# Designing a nanobody against a bacterial carrier domain-containing protein

The target was a bacterial carrier domain-containing protein, or possibly one domain of it.

Target sequence: MKHEQLVREFFARNAASSLPEGQDGLDVYYLDAGLIDSFGIVTMISDFESALGITFTAEDMQSYEFQTVGGLIGILDRLAASSAA

Starting nanobody, numbered sequentially rather than by an antibody scheme: EVQLVESGGGVVQPGGSLRLSCAASGSISNVLFMAWYRQAPGKQRELVALIMGDRPVFSADSVKGRFTISRVNAKDTVYLQMNSLRPEDTALYYCYMLQRSRGPLLEYWGQGTLVTVSS

Co-folded model of the target and the binder:
């Protein structure tokens, strides 16, 4: 998980509550847990796209993985690997 | 440009049901998600339910089990089925869309449809 720290830092800056350490934190559904609000989704998408030079697709966002912290990290890792030069 | 038009609001008694519709038209391309928000008098606008593709991914605790968001992708229409309505559900309900058009993320809001729950 190359981008776990990046994602944890994003939620630390934006969250009303803290993310559990370890695997329990990776299984969190961040929107349901209030780690971001619905307006924060746009910021999240924009920040990660800019930081990593990636583009989320509708298919990525429709996936079950997009809904959890760990799944989001996995998507970022895949997209960053695909766009790396 | 995208236009969102809500319909289905009205006056209903507590315990009643309404179905809101949001028809999207215009330059629709890569829709990332759609959602319903509401704003009660004197309160901040709040997320009610959110759908990505045809999969509902969030509903507020206050409406869980009572409201269902759904989407017909072929018609670019999203619905909110509201059952077991309560006076605290009284609000102006807004449709929202986030899409990507040639790179930038674009947000769209409807004008809102009023739901009033009173005896």

All structures and binding outcomes here were computed predictions, not experimental measurements.

## Step 1: Val31Pro/Leu98Asn

Binder Val31, in CDR1, grazed target Ala58, while binder Leu98, in CDR3, rested against target Val42. Against the starting design, Val31Pro/Leu98Asn was predicted to be weaker and was discarded.

No reliable pose emerged. Polar asparagine may have suited the hydrophobic valine poorly, or proline may have strained CDR1.

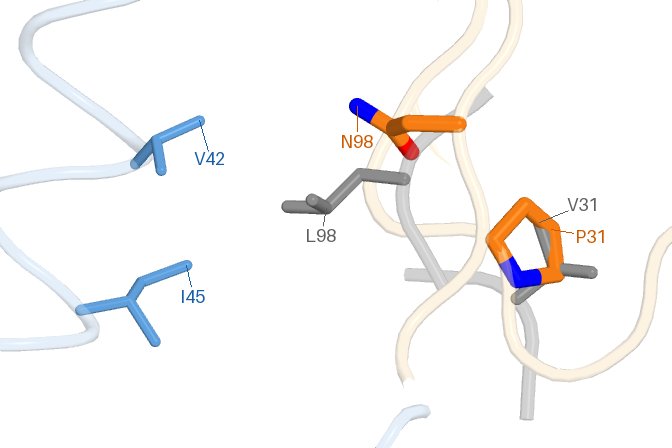
Val31Pro/Leu98Asn near target Val42 and Ile45, with old side chains gray, new ones orange and target residues blue. Each close-up shows one of several predicted models, with close polar atoms joined by dashes; some don't hold up in repeat predictions, and the text doesn't count them.

## Step 2: Leu50Ile/Leu105Tyr

Binder Leu50, in CDR2, just reached target Ile41, and binder Leu105, in CDR3, lay against target Ile45. Versus the starting design, Leu50Ile/Leu105Tyr bound worse in the prediction and was dropped.

The binder could not be placed with confidence. Tyrosine was perhaps too bulky or polar for this helical surface, although isoleucine's branching could also have disturbed packing.

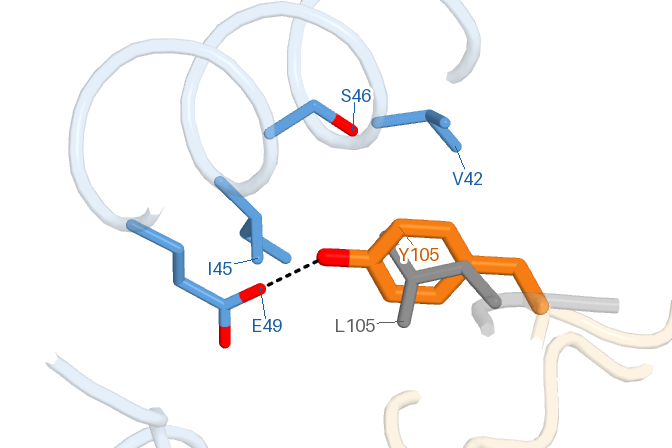
Leu105Tyr beside target Val42, Ile45, Ser46 and Glu49.

## Step 3: Tyr96Ile/Arg100Tyr

In the binder's CDR3, Tyr96 brushed target Val42, while Arg100 formed a salt bridge with target Glu49 and leaned on target Thr55. Adding Tyr96Ile/Arg100Tyr was expected to make binding far weaker, so the starting design stood.

The new contacts were uncertain. Neutral tyrosine could not supply the salt bridge, a plausible cause, though the pair did not isolate it.

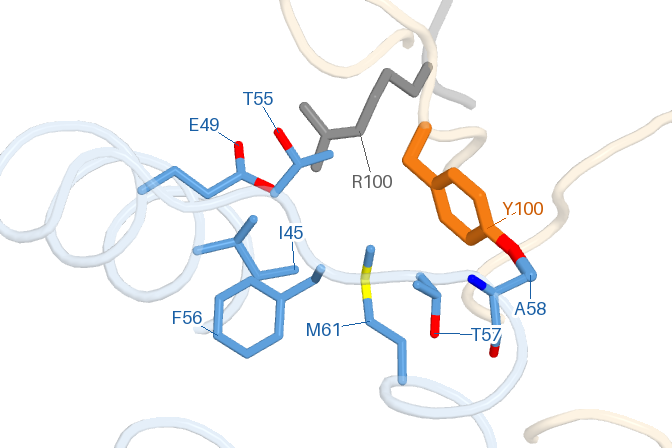
Arg100Tyr among target Ile45, Glu49, Thr55 and Phe56.

## Step 4: Met52Leu/Arg100Val

Binder Met52, in CDR2, touched target Met61, Gln62 and Phe66, and binder Arg100 paired with target Glu49. Met52Leu/Arg100Val was predicted to weaken the complex greatly and was rejected.

No dependable arrangement was found. Valine lacked arginine's charge and reach, and branched leucine may have fitted less readily than flexible methionine.

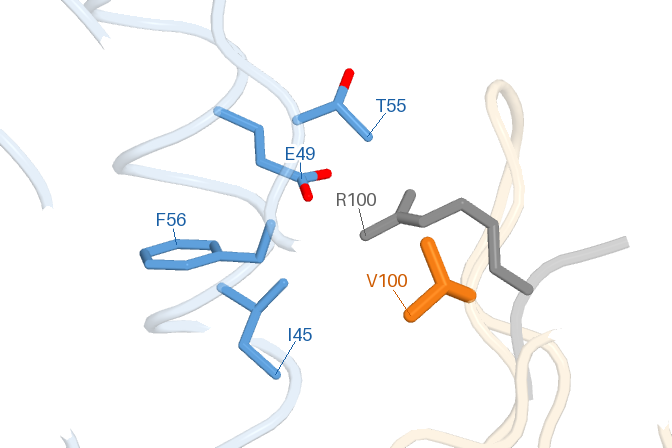
Arg100Val overlaid on the earlier design's pose, near target Ile45, Glu49, Thr55 and Phe56.

## Step 5: Leu105Arg/Glu107Gln

Binder Leu105 covered target Ile45, and binder Glu107, also in CDR3, skimmed target Val42. Leu105Arg/Glu107Gln was a large computed regression from the starting design and was set aside.

The pose was unresolved. Placing a charge against hydrophobic Ile45 was a likely penalty, but removing the glutamate's charge may also have mattered.

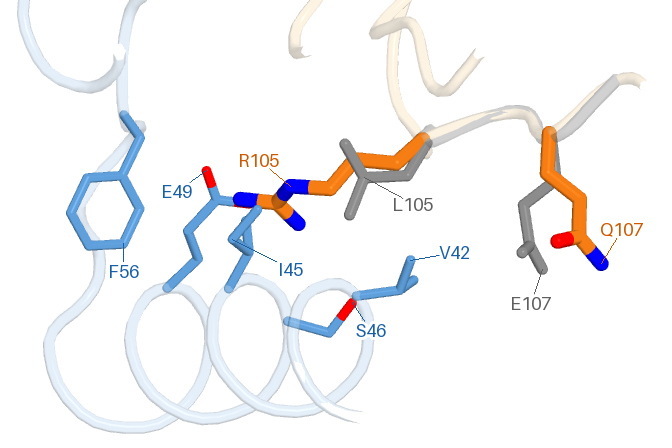
Leu105Arg/Glu107Gln overlaid on the earlier design's pose, near target Val42, Ile45 and Glu49.

## Step 6: Arg55Ser/Arg100Lys

Binder Arg55, in CDR2, hydrogen-bonded to the backbone of target Gln62 and lay against target Tyr64. Binder Arg100 held the bridge to target Glu49. After Arg55Ser/Arg100Lys, the binder was predicted to bind far more loosely, and neither replacement was kept.

Its placement was again unreliable. Lysine preserved the charge, so arginine's length and forked hydrogen-bonding group may have mattered at position 100, although serine's share was unknown.

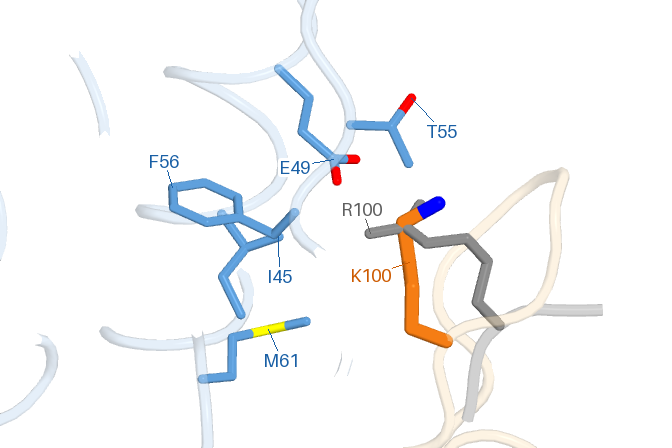
Arg100Lys near target Glu49, Thr55, Phe56 and Met61.

## Step 7: Phe58Tyr/Leu98Phe

Binder Phe58, in CDR2, contacted target Leu31, and binder Leu98 contacted target Val42. Against the starting design, Phe58Tyr/Leu98Phe was predicted to be roughly equivalent and was not adopted.

The tyrosine still met target Leu31, and the new phenylalanine reached target Ile45 as well as Val42. Binder Arg100 gained a hydrogen bond to the backbone of target Phe56, while binder Met52 lost target Gln62. Both sites apparently tolerated a larger side chain that preserved hydrophobic packing.

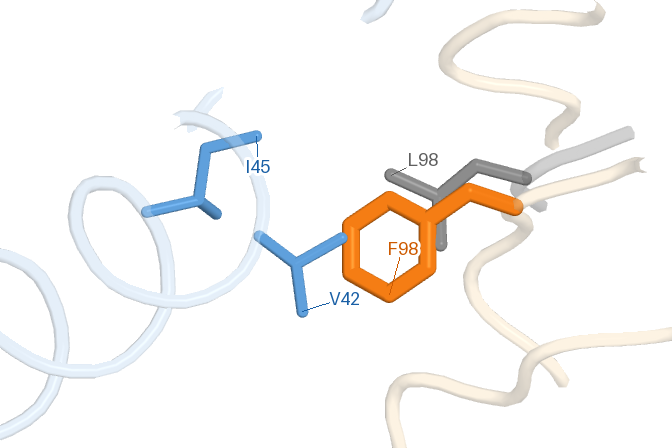
Leu98Phe beside target Val42 and Ile45.

## Step 8: Asn30Met/Tyr96Val

Binder Asn30, in CDR1, and binder Tyr96 made only glancing contact with target Ala58 and Val42, respectively. Asn30Met/Tyr96Val was modelled as binding about as well as the starting design, which was retained.

Methionine settled against target Thr57, while valine had no persistent target contact. Tyrosine's ring at position 96 seemed dispensable, unless the two effects cancelled.

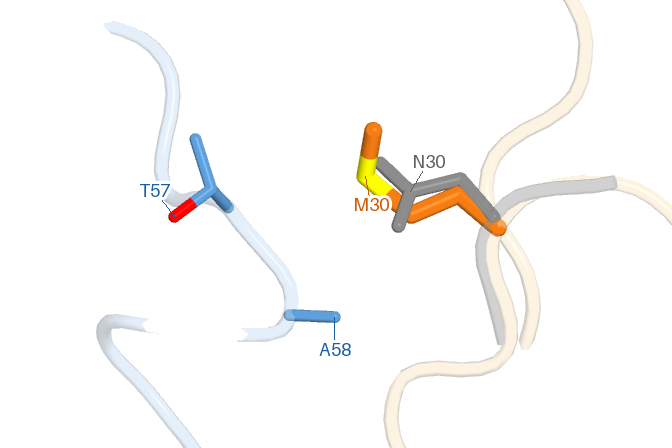
Asn30Met near target Thr57 and Ala58.

## Step 9: Asn30Phe/Arg100Val

Binder Asn30 lay at the edge of target Ala58, and binder Arg100 engaged target Glu49 and Thr55. Adding Asn30Phe/Arg100Val was expected to make binding much weaker, and the pair was discarded.

No trustworthy pose resulted. Every variant lacking Arg100 had now fared far worse, whatever the accompanying replacement, strongly suggesting that this arginine anchored the interface.

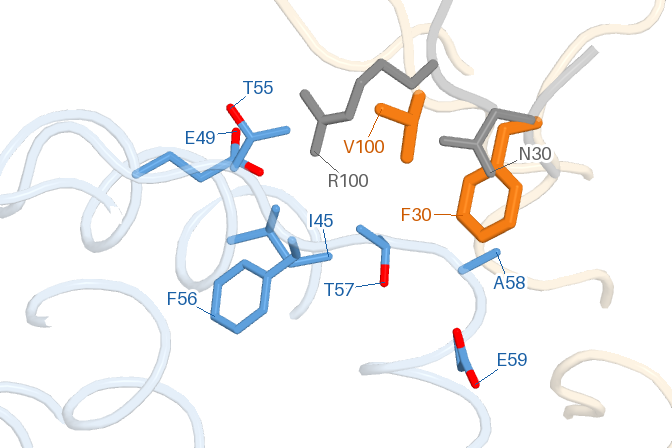
Asn30Phe/Arg100Val overlaid on the earlier design's pose, near target Glu49, Thr55, Thr57 and Ala58.

## Step 10: Arg55Gly/Tyr96His

Binder Arg55 contacted target Tyr64 and the Gln62 backbone, while binder Tyr96 scarcely reached target Val42. Arg55Gly/Tyr96His was predicted to strengthen the complex and became the best design so far.

Histidine nestled against target Ser38 and hydrogen-bonded to it, whereas glycine only grazed target Gln62. In the binder's framework, Tyr37 gained a hydrogen bond to target Asp37, which binder Leu47 now also touched. This polar network plausibly explained the gain, though glycine's flexibility could have contributed.

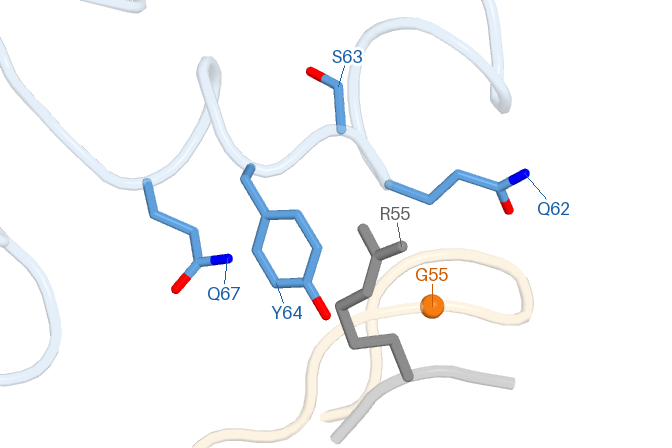
Arg55Gly near target Gln62, Ser63, Tyr64 and Gln67.

## Step 11: Phe33Leu/Gly53Asn

Binder Phe33, in CDR1, spanned target Ser38, Ile41 and Val42, and binder Gly53, in CDR2, brushed target Gln62. Phe33Leu/Gly53Asn was a predicted regression from the best design so far and was dropped.

The pose shifted. Leucine kept target Ser38 and Ile41 but lost Val42, and asparagine hardly engaged target Gln62. The aromatic ring probably filled this surface better than leucine did.

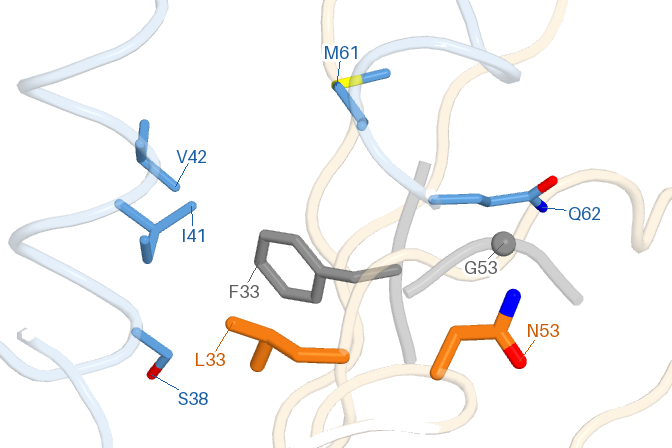
Phe33Leu/Gly53Asn near target Ser38, Ile41, Val42 and Gln62.

## Step 12: Leu32Val/Leu50Pro

Binder Leu32, in CDR1, sat against target Ala58 and Met61, and binder Leu50 now met target Ser38. Versus the best design so far, Leu32Val/Leu50Pro bound worse in the prediction and was rejected.

Valine retained both partners and added target Gln62, while proline moved to target Leu31. Binder Phe33 lost target Ile41 and Val42, and binder Tyr37 lost its bond to target Asp37. Proline may have distorted the backbone supporting these contacts.

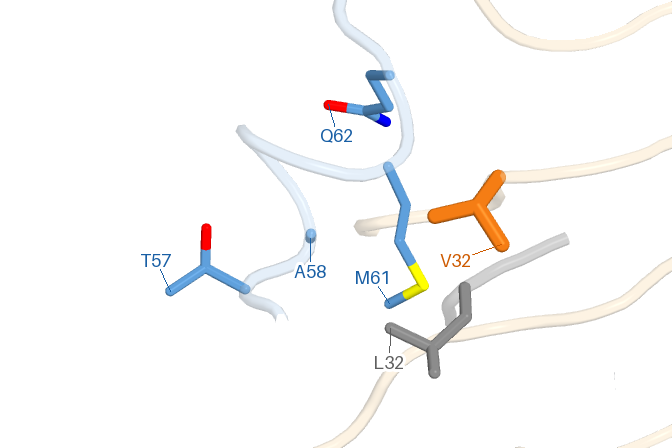
Leu32Val beside target Thr57, Ala58, Met61 and Gln62.

## Step 13: Val31Leu/His96Tyr

Binder Val31 lightly touched target Ala58, and binder His96 hydrogen-bonded to target Ser38. After Val31Leu/His96Tyr, the binder was expected to bind more loosely, so neither was kept.

Leucine remained peripheral, and tyrosine gave up Ser38 for a faint contact with target Val42. Binder Tyr37 also lost its hydrogen bonds to target Asp37 and the Ser38 backbone, supporting the inference that histidine organized this polar patch.

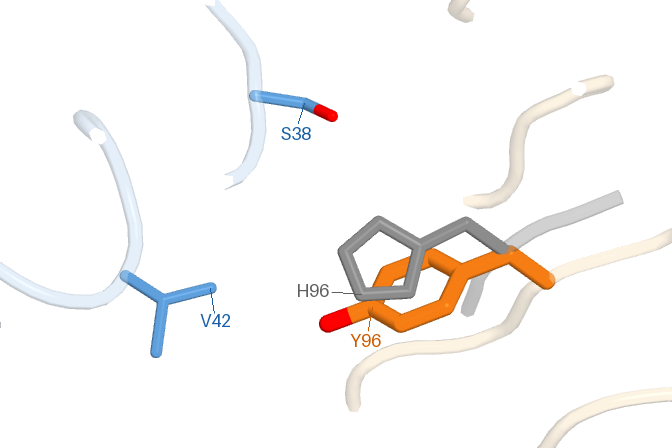
His96Tyr near target Ser38 and Val42.

## Step 14: Pro56Thr/Leu98Gly

Binder Pro56, in CDR2, rested on target Gln62 and Gln67, and binder Leu98 on target Val42. Against the best design so far, Pro56Thr/Leu98Gly was computed to be weaker and was set aside.

Threonine only skimmed target Gln67, and glycine made no lasting target contact. Both sites lost packing, so either could have been responsible.

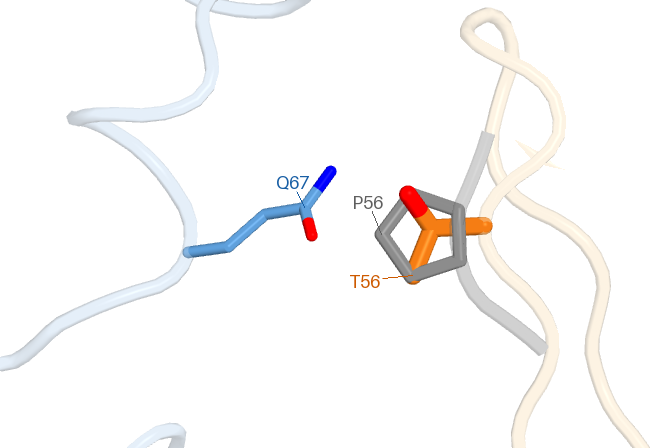
Pro56Thr near target Gln67, with the old binder overlaid on the new pose.

## Step 15: Leu32Val/Gly55Arg

Binder Leu32 contacted target Ala58 and Met61, while binder Gly55 just reached target Gln62. Leu32Val/Gly55Arg was predicted to bind better than the best design so far, and both were carried forward.

Valine kept target Met61, and the restored arginine hydrogen-bonded to the backbones of target Gln62 and Ser63. The backbone of binder Val31 also bonded to target Gln62, although binder Tyr37 lost its bond to target Asp37. Arginine's reach may have secured this edge. The result also pointed toward histidine behind the gain in step 10, and proline behind the loss in step 12.

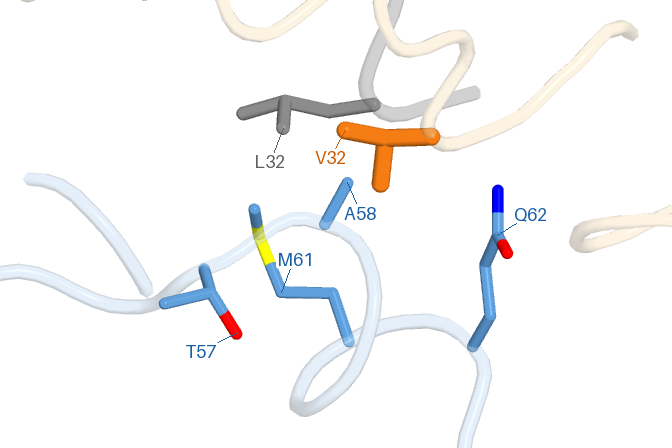
Leu32Val near target Thr57, Ala58, Met61 and Gln62.

## Step 16: Ser29Phe/Val32Thr

Binder Ser29, in CDR1, had no stable target partner, and binder Val32 touched target Met61. Adding Ser29Phe/Val32Thr was expected to make binding tighter than in the best design so far, and both were kept.

Phenylalanine found no partner either, while threonine met target Ala58 and Met61. Binder Phe33 exchanged target Ser38 and Val42 for Leu31 and Phe66, and binder Val31 lost its backbone bond. CDR1 may have resettled, but the contacts did not clearly explain the gain.

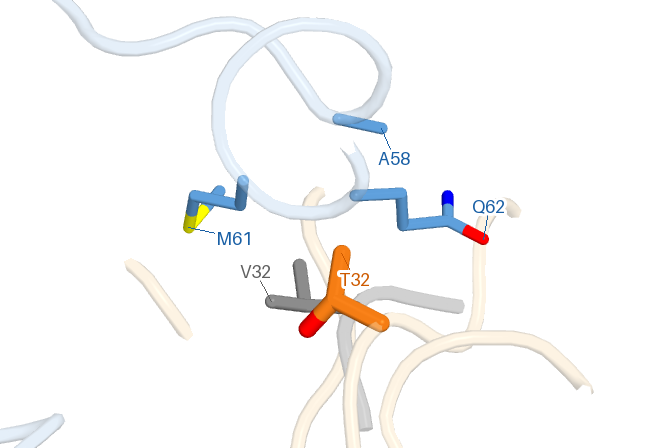
Val32Thr beside target Ala58, Met61 and Gln62.

## The overall best design

The design from step 16 was predicted to bind far better than the start, with a confidently modelled interface. Its net replacements were Ser29Phe/Leu32Thr/Tyr96His.

Final sequence: EVQLVESGGGVVQPGGSLRLSCAASGSIFNVTFMAWYRQAPGKQRELVALIMGDRPVFSADSVKGRFTISRVNAKDTVYLQMNSLRPEDTALYYCHMLQRSRGPLLEYWGQGTLVTVSS

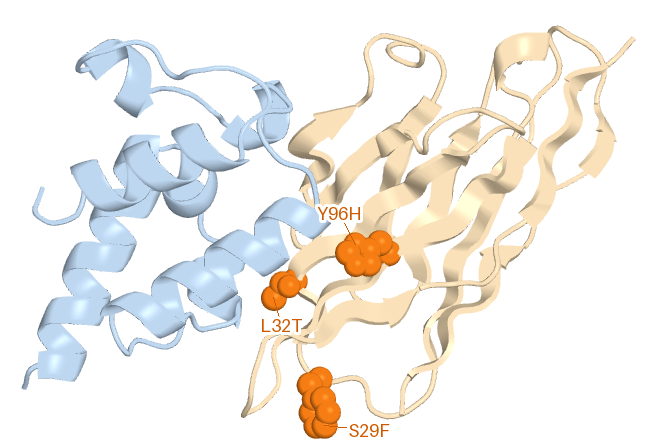
The final complex, with the target pale blue, the binder pale orange and side chains differing from the start as orange spheres.

## What this target wanted from a binder

Because replacements came in pairs, single-position preferences remained inferences. Most consistently, the predictions favored arginine at binder position 100, pairing with target Glu49 and bonding to the backbone of target Phe56. They also favored binder His96 and Tyr37 at the polar patch of target Asp37 and Ser38. Binder Arg55, reaching the backbone of target Gln62, looked useful but not essential.

Elsewhere, the predictions largely favored hydrophobic packing. Binder Leu98 and Leu105 covered target Ile41, Val42 and Ile45, with phenylalanine tolerated at 98. Aromatic binder residues 33 and 58 met target Leu31, and binder Trp109 met target Phe39. Compact threonine or valine suited binder position 32, beside target Met61.

The predictions disfavored replacing binder Arg100, even with lysine. Other binder choices to avoid were asparagine or glycine at 98, arginine or tyrosine at 105, leucine at 33, proline at 31 or 50, and a return to tyrosine at 96.